# A minibinder against a Streptomyces ATP-binding protein

The target is an ATP-binding protein from Streptomyces, or possibly one domain of it: MAHGPRAPREARRIARGVLEEAWRVGGETVDAMLLVVSELVTNAVEHARPHLSLRLHREHADRRIWISLTDGGPAAREGAWTASCAADEHGRGMAVIAALSAAHGTSTHPDGRATHWACLRTPA

The starting design is an 85-residue minibinder: GRVLKDVDKTVDGIKYLFFIDVEGDYVSVDAPAQRKGSKEVKNAAFAVPKSEVEKVKKYVKNGEDDKLMELLIKIAKKEAPQIYQ

The two are predicted to dock like this:
Amino acid sequence: MAHGPRAPREARRIARGVLEEAWRVGGETVDAMLLVVSELVTNAVEHARPHLSLRLHREHADRRIWISLTDGGPAAREGAWTASCAADEHGRGMAVIAALSAAHGTSTHPDGRATHWACLRTPA
Amino acid sequence: GRVLKDVDKTVDGIKYLFFIDVEGDYVSVDAPAQRKGSKEVKNAAFAVPKSEVEKVKKYVKNGEDDKLMELLIKIAKKEAPQIYQ
């Protein structure tokens, strides 16, 4: 997926296809998941190195979907992220993710890439 | 080329999810896990040790998901024992 200002729209289009067509997820739940997708991708476009990789995984036994975005790690070294603490666009996006997800988090890989994930429940 | 694989399974009351990224001989794994009944999700990201890379690649290629899960849980407990014990 391209790292640029059109990436959130492209990510939402791809995710909608999977959620609605492949997995038949209902409308309000799809909207929440797409908002999470948009916030994850927007944050990476603005603050992380390329390349971006979006993954969706539906649990077999439980009604949860995981949304995972991997990027090349923070573009600005440090502090890297007190900006999520600022009341600006980035802090607002994490608050949206936290409000909509059952769980969310970040992992740092040994090669410096970062993965940001959120888990959302689907209705019966 | 690059191969992506996702698998999940509950083992001994813990839900393991592995996001697997195979790129040549480098295999990276992002591994959230959650004990049943807990709201806490623990996670680690690690590289598959070189000695296990070919076995992981084989199980991914052949769709041997049960063997893949068993091996990755073992690797995760060795690579991040403070998280997955």
């Amino acid at each position: 997926m391209a790292h640029g200002p059109r990436a959130p729209r492209e990510a939402r289009r791809i995710a909608r296809g999977v959620l609605e067509e492949a997995w038949r997820v209902g409308g309000e739940t799809v909207d929440a998941m797409l908002l999470v997708v948009s916030e994850l991708v927007t944050n990476a476009v603005e603050h992380a190195r390329p390349h971006l990789s979006l993954r969706l995984h539906r649990e077999h036994a439980d009604r949860r979907i995981w949304i995972s975005l991997t990027d090349g790690g923070p573009a600005a070294r440090e502090g890297a992220w007190t900006a999520s603490c600022a009341a600006d666009e980035h802090g607002r996006g994490m608050a949206v993710i936290a409000a909509l997800s059952a769980a969310h988090g970040t992992s740092t890989h040994p090669d410096g890439r970062a993965t940001h994930w959120a888990c959302l429940r689907t209705p019966a | 080329g690059r191969v992506l694989k996702d698998v999940d399974k509950t083992v001994d009351g813990i839900k393991y999810l592995f996001f697997i990224d195979v790129e040549g001989d480098y295999v990276s794994v992002d591994a959230p896990a959650q004990r049943k009944g807990s709201k806490e999700v623990k996670n680690a990201a690690f590289a598959v040790p070189k000695s296990e890379v070919e076995k992981v690649k084989k199980y991914v290629k052949n769709g041997e998901d049960d063997k893949l899960m068993e091996l990755l849980i073992k690797i995760a407990k060795k690579e991040a024992p403070q998280i997955y014990q």

The site is a face of the target's β-sheet and its adjoining loops. It offers positive charges (R55, R64, R113), aromatic rings (H57, W66, W117) and small polar side chains (S53, S107, T115). The structures and effects described here are computed predictions that no experiment has checked. Every mutation is in the binder, and each variant is compared with the parent sequence, the best design up to that point.

## Across the binder's strands

What happens when D30A removes a carboxylate from strand 3? The mutation is predicted to be neutral. D30 hydrogen-bonds to target S107 and T115 and rests against H109 and T115, whereas alanine only touches T115. Binder P32 and N43 gain contacts with target W117, which may offset the loss.

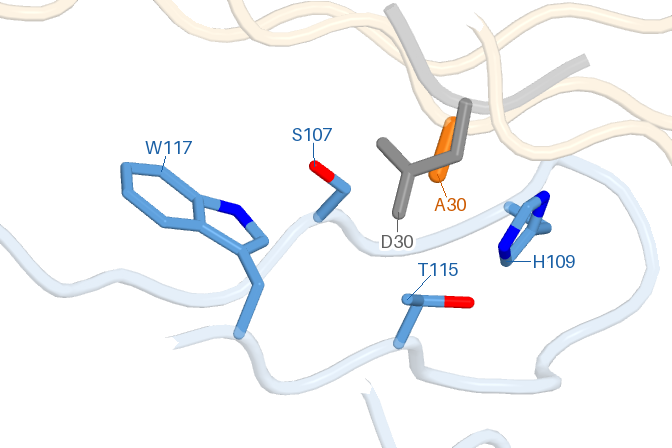
D30A near target S107, H109 and T115, with the old side chain in gray, the new one in orange and target residues in blue. These views use one predicted model apiece and draw its polar contacts as dashes; the text goes by what most predictions agree on, which may be fewer bonds.

How does strand 1 respond to D6Y? This variant is expected to be a much weaker binder. D6 forms a salt bridge with target R55 and lies against H57, but with tyrosine the binder has no reliable placement. A large, uncharged ring may be a poor fit for this polar spot.

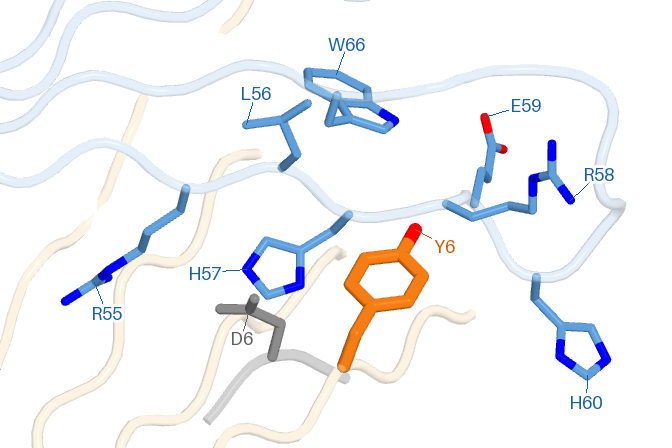
D6Y with target R55, H57 and their neighbors.

What does F46L do in strand 4? It is predicted to impair binding. F46 only grazes target P110, yet the leucine variant cannot be positioned with confidence. So slight a contact does not explain the result.

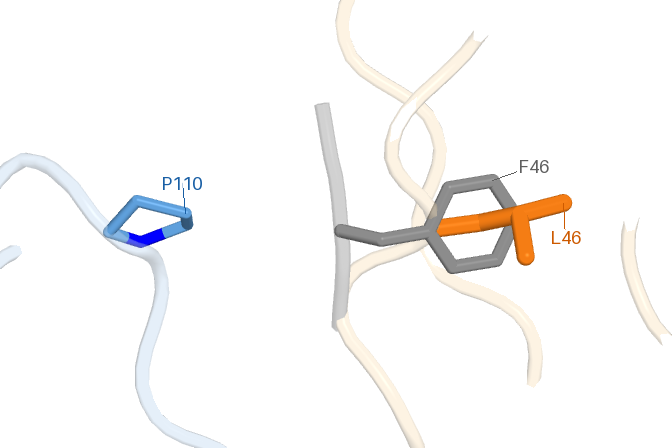
F46L beside target P110.

Can strand 2 tell two isomers apart, as in L17I? The change is predicted to be neutral. Leucine lies against target H57 and W66, and isoleucine keeps only W66. A hydrophobic contact with the tryptophan appears to be enough.

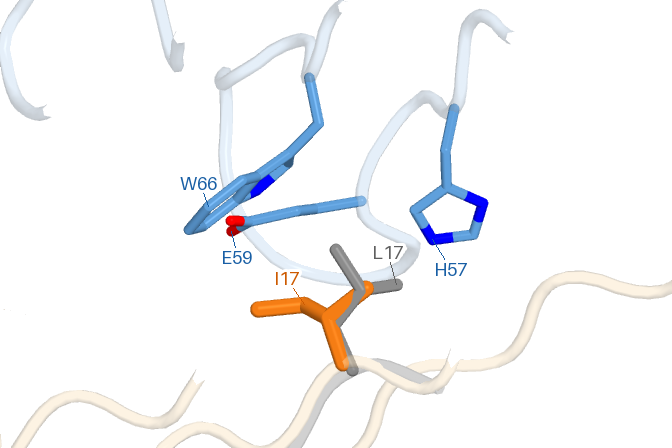
L17I with target H57, E59 and W66.

And what of a ring at the same position, L17Y? That is predicted to be deleterious. Tyrosine keeps target W66 and trades H57 for packing and a hydrogen bond with E59, while binder F19 loses target S68. Since isoleucine gives up H57 harmlessly, the likelier problem is tyrosine's size or polarity.

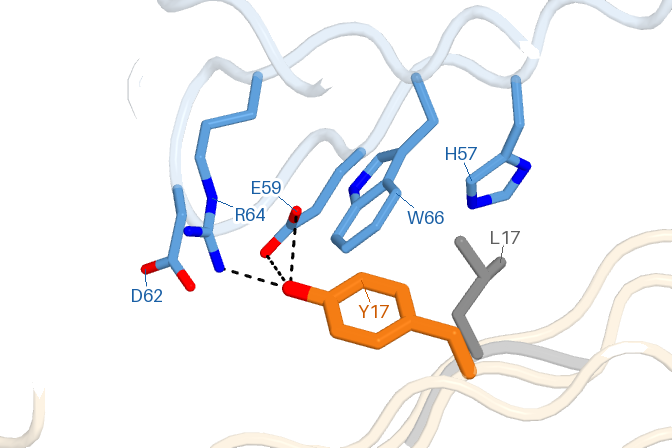
L17Y among target H57, E59 and W66.

How does a positive charge fare in strand 4, with F46K? The variant is expected to be a weaker binder. As with leucine, the faint touch on target P110 gives way to an uncertain binding arrangement. Perhaps F46 supports the binder's own fold, though the contacts cannot establish that.

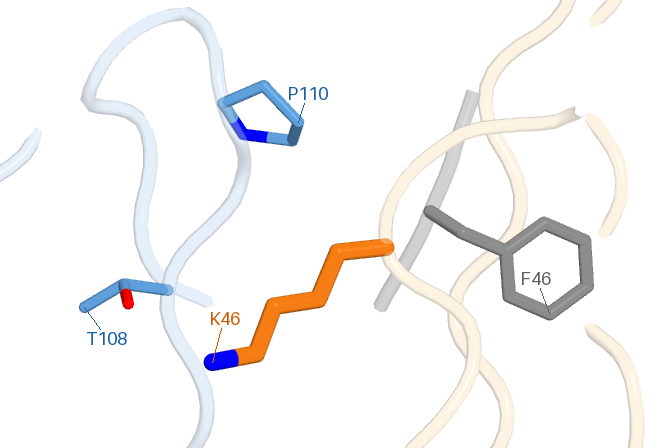
F46K near target T108 and P110.

What follows from reversing a charge in strand 1 with K5D? Binding is predicted to be impaired. K5 hydrogen-bonds to target R55 through its backbone, while aspartate makes no lasting contact. The salt bridges from binder D6 to target R55 and from binder K15 to target D62 also disappear. Another acid beside binder D6 may unsettle the strand.

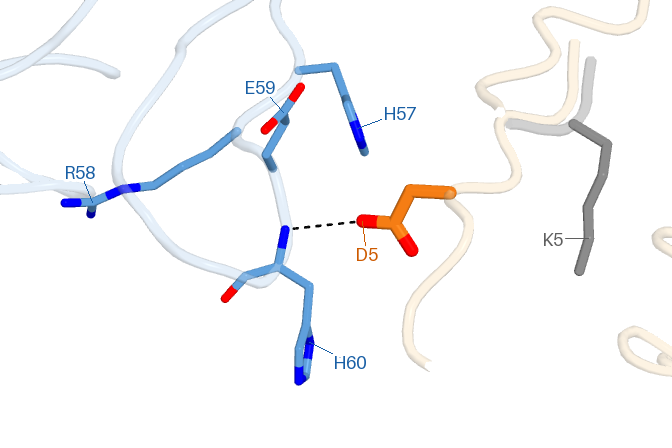
K5D near target H57, E59 and H60, with the old binder laid onto the new pose.

## The middle of the sheet, around target W66

What if K15F replaces a charge in strand 2 with an aromatic ring? This is predicted to be strongly beneficial, and the variant becomes the parent sequence. Lysine's salt bridge with target D62 gives way to phenylalanine packing against E59 and W66. Binder D6 also trades its salt bridge with target R55 for a hydrogen bond to H57. Exposed ion pairs often contribute little because water competes for them, so covering a tryptophan is plausibly worth more.

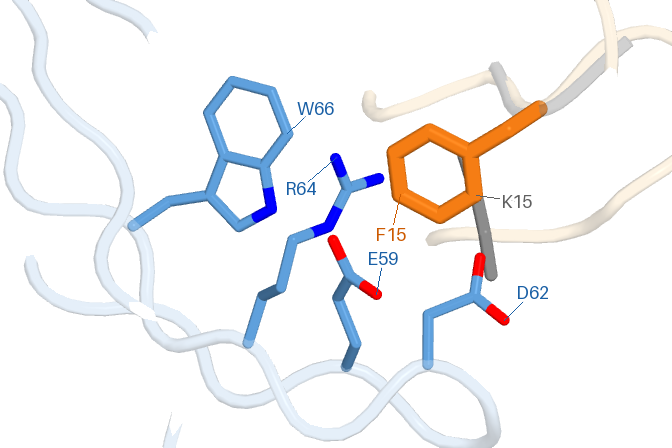
K15F with target E59, D62 and W66.

Does it matter if D30N turns the strand 3 acid into an amide? Little change in binding is predicted. In the current parent sequence, D30 hydrogen-bonds to target H109 and T115. Asparagine bonds to S107 instead and still touches T115. As with alanine, the charge seems dispensable.

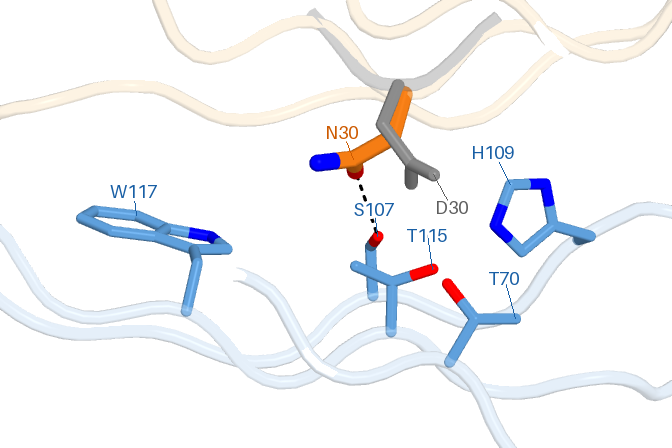
D30N with target S107, H109 and T115.

What comes of a smaller hydrophobic residue in strand 2, F19L? It is predicted to be neutral. Phenylalanine spans target R55, H57 and S68, whereas leucine reaches only R55. The ring's wider coverage apparently adds little.

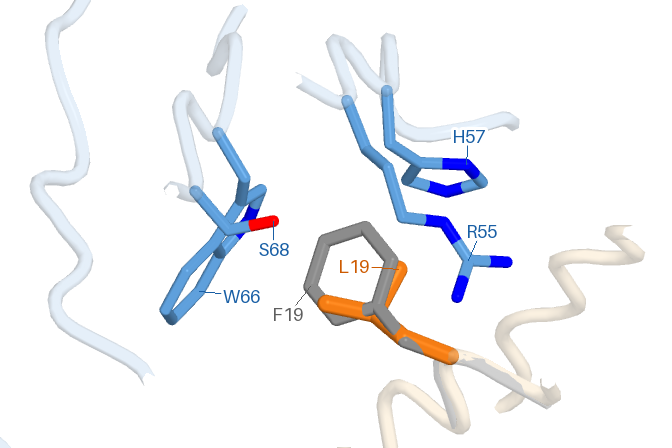
F19L with target R55, H57 and S68.

Now consider the loop before strand 4: what does V41F do? The mutation is predicted to impair binding. Valine sits against target W66, A103 and W117, and phenylalanine keeps these while adding R64. More contact need not mean a better fit, and the ring may crowd a space that valine already fills.

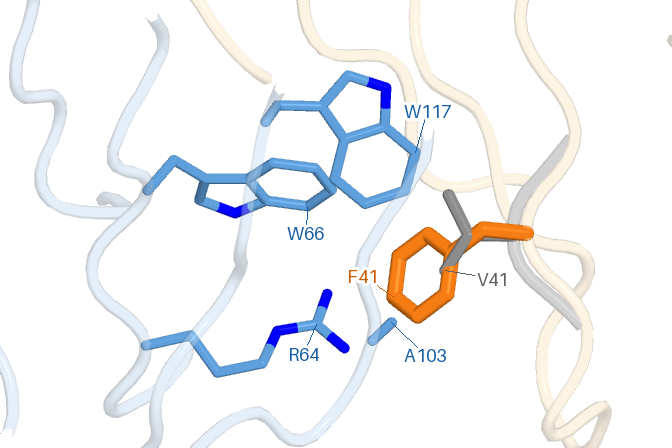
V41F among target R64, W66, A103 and W117.

Back in strand 2, how does the polar mutation L17Q compare? It is predicted to be strongly deleterious. Glutamine touches and hydrogen-bonds to target H57 but leaves W66, and binder D6, D8 and F19 each lose a contact with that histidine. It is the only residue tried here that abandons the tryptophan, which suggests that a hydrogen bond is poor compensation for that nonpolar contact.

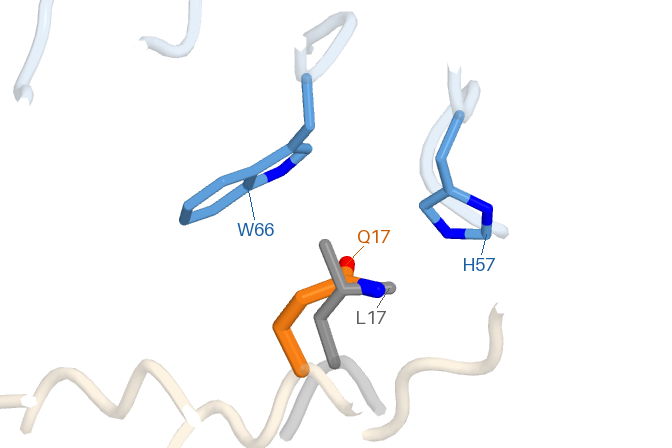
L17Q beside target H57 and W66.

## From target R55 to the E59 loop

What does L4E bring to strand 1? It is predicted to improve binding, and it joins K15F in the parent sequence. Leucine simply leans on target R55. Glutamate preserves that packing while adding a salt bridge to R55 and a hydrogen bond to S53, which binder R2 now bonds to as well. These gains appear to outweigh the lost hydrogen bonds from binder D30 to target H109 and T115.

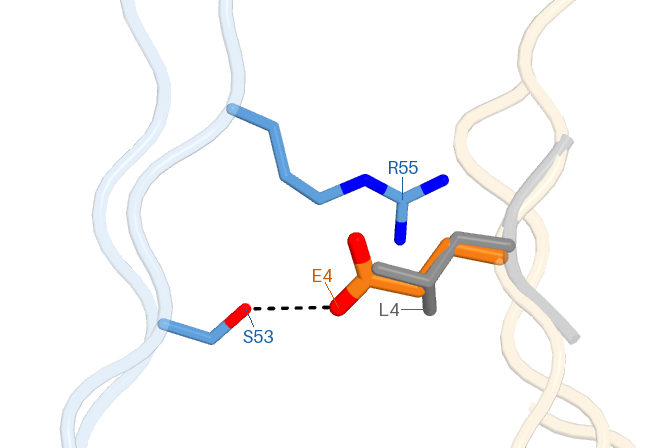
L4E with target S53 and R55.

What happens when F15R returns a positive charge to strand 2? The result is expected to be a far weaker binder. Arginine recovers the salt bridge with target D62 but gives up the packing on E59 and W66. It also lies against target R64, where like charges probably repel.

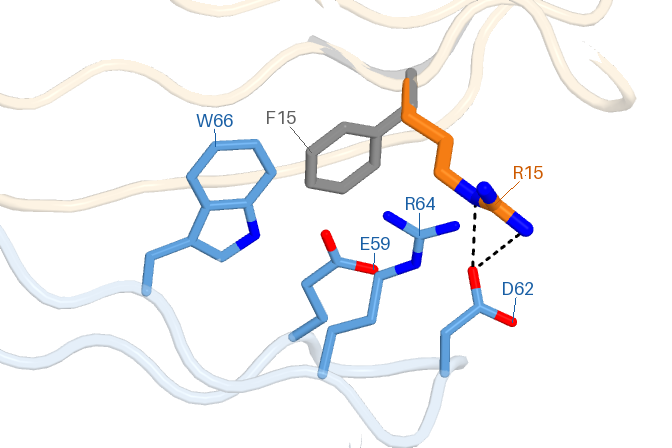
F15R with target E59, D62, R64 and W66.

And with a small, uncharged residue there, F15S? This is also predicted to be deleterious, though less so. Serine makes no consistent contact in place of the ring's packing on target E59 and W66, and binder D6 loses its hydrogen bond to target H57. Losing the ring thus seems costly in itself, with arginine paying an extra price for its charge.

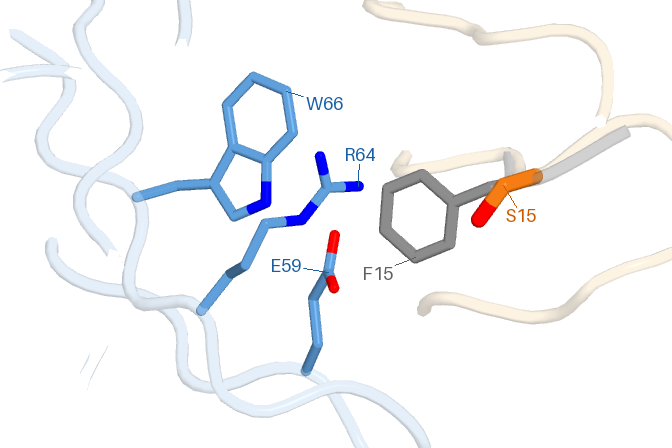
F15S near target E59, R64 and W66.

## Beside target W117

What is the effect of P32F in strand 3? It is predicted to be beneficial and is carried into the parent sequence. Proline touches target W66, while phenylalanine lies against both W66 and W117. Hydrogen bonds also form from binder D30 to target H109 and T115, and from binder N43 to target W117. The ring probably suits the paired tryptophans, and removing proline may make the strand more regular.

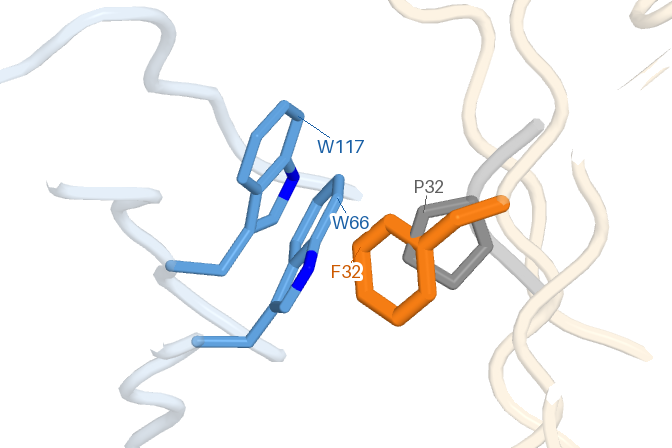
P32F with target W66 and W117.

How does shortening a polar side chain in strand 4 with N43S turn out? The mutation is predicted to be neutral. Serine, like asparagine, hydrogen-bonds to target S107 and W117 and rests on W117. Binder A44 gains a backbone hydrogen bond to target S107 as binder D30 loses its bond there. Either small polar residue seems to serve.

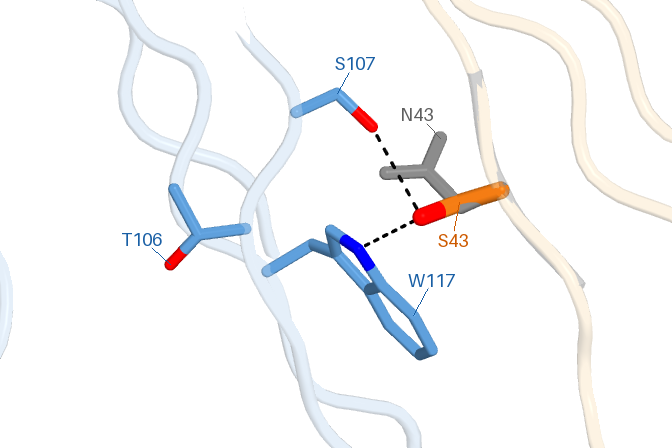
N43S with target T106, S107 and W117.

With F32 in place, what does V41F do in the loop? It is again predicted to impair binding. Phenylalanine keeps target W66 and A103 and reaches R64, but this time loses W117. Binder F15 also comes away from target W66, and binder D6 and D8 lose contacts with target H57. Crowding would account for both attempts.

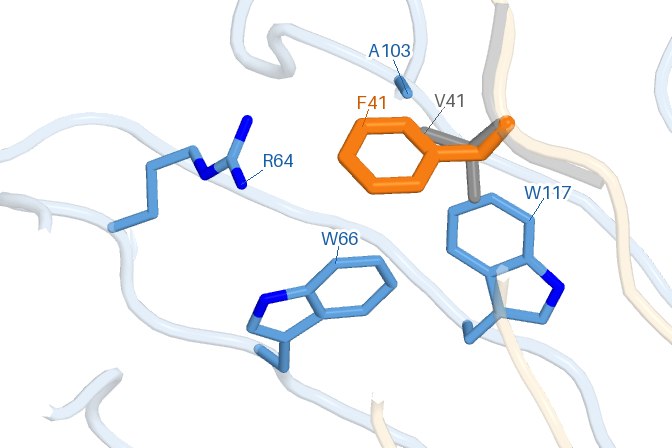
V41F with target R64, W66, A103 and W117.

What about an acid in strand 3, F32E? This variant is expected to be a weaker binder. Glutamate still touches target W66 and W117, while binder N43 shifts a hydrogen bond from target S107 to the backbone of T106. The likely cost is chemical: a carboxylate sheds water unfavorably against tryptophan rings and gains no salt bridge in return.

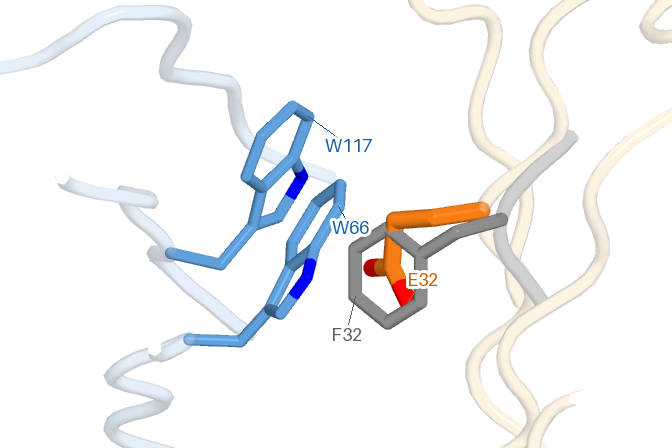
F32E beside target W66 and W117.

## What this target wants

The best design carries L4E, K15F and P32F. It has a confidently modelled interface and is expected to be a much stronger binder than the starting design.

Its sequence is: GRVEKDVDKTVDGIFYLFFIDVEGDYVSVDAFAQRKGSKEVKNAAFAVPKSEVEKVKKYVKNGEDDKLMELLIKIAKKEAPQIYQ

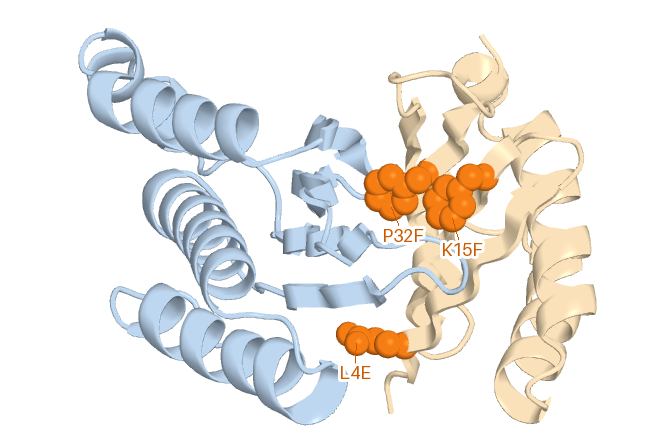
The final complex, with the target in pale blue, the binder in pale orange and the side chains that differ from the start as orange spheres.

Above all, the predictions favor nonpolar cover for target W66 and W117. In the binder, that means phenylalanine at 15 and 32, leucine or isoleucine at 17, and a compact valine at 41. At the polar end of the site they favor glutamate at binder position 4, facing target R55 and S53, and keeping D6 beside target H57. Binder K5 and F46 are also best retained, although their side chains' roles are less clear.

Other binder positions allow more freedom: 19 accepts phenylalanine or leucine, 30 accepts aspartate, asparagine or alanine, and 43 accepts asparagine or serine.

The predictions argue against polar or charged residues at binder positions 15, 17 and 32, especially arginine at 15, close to target R64. They also disfavor an acid at 5 and bulky rings at 6, 17 and 41. A new hydrogen bond or salt bridge looks most useful when it preserves the packing already there.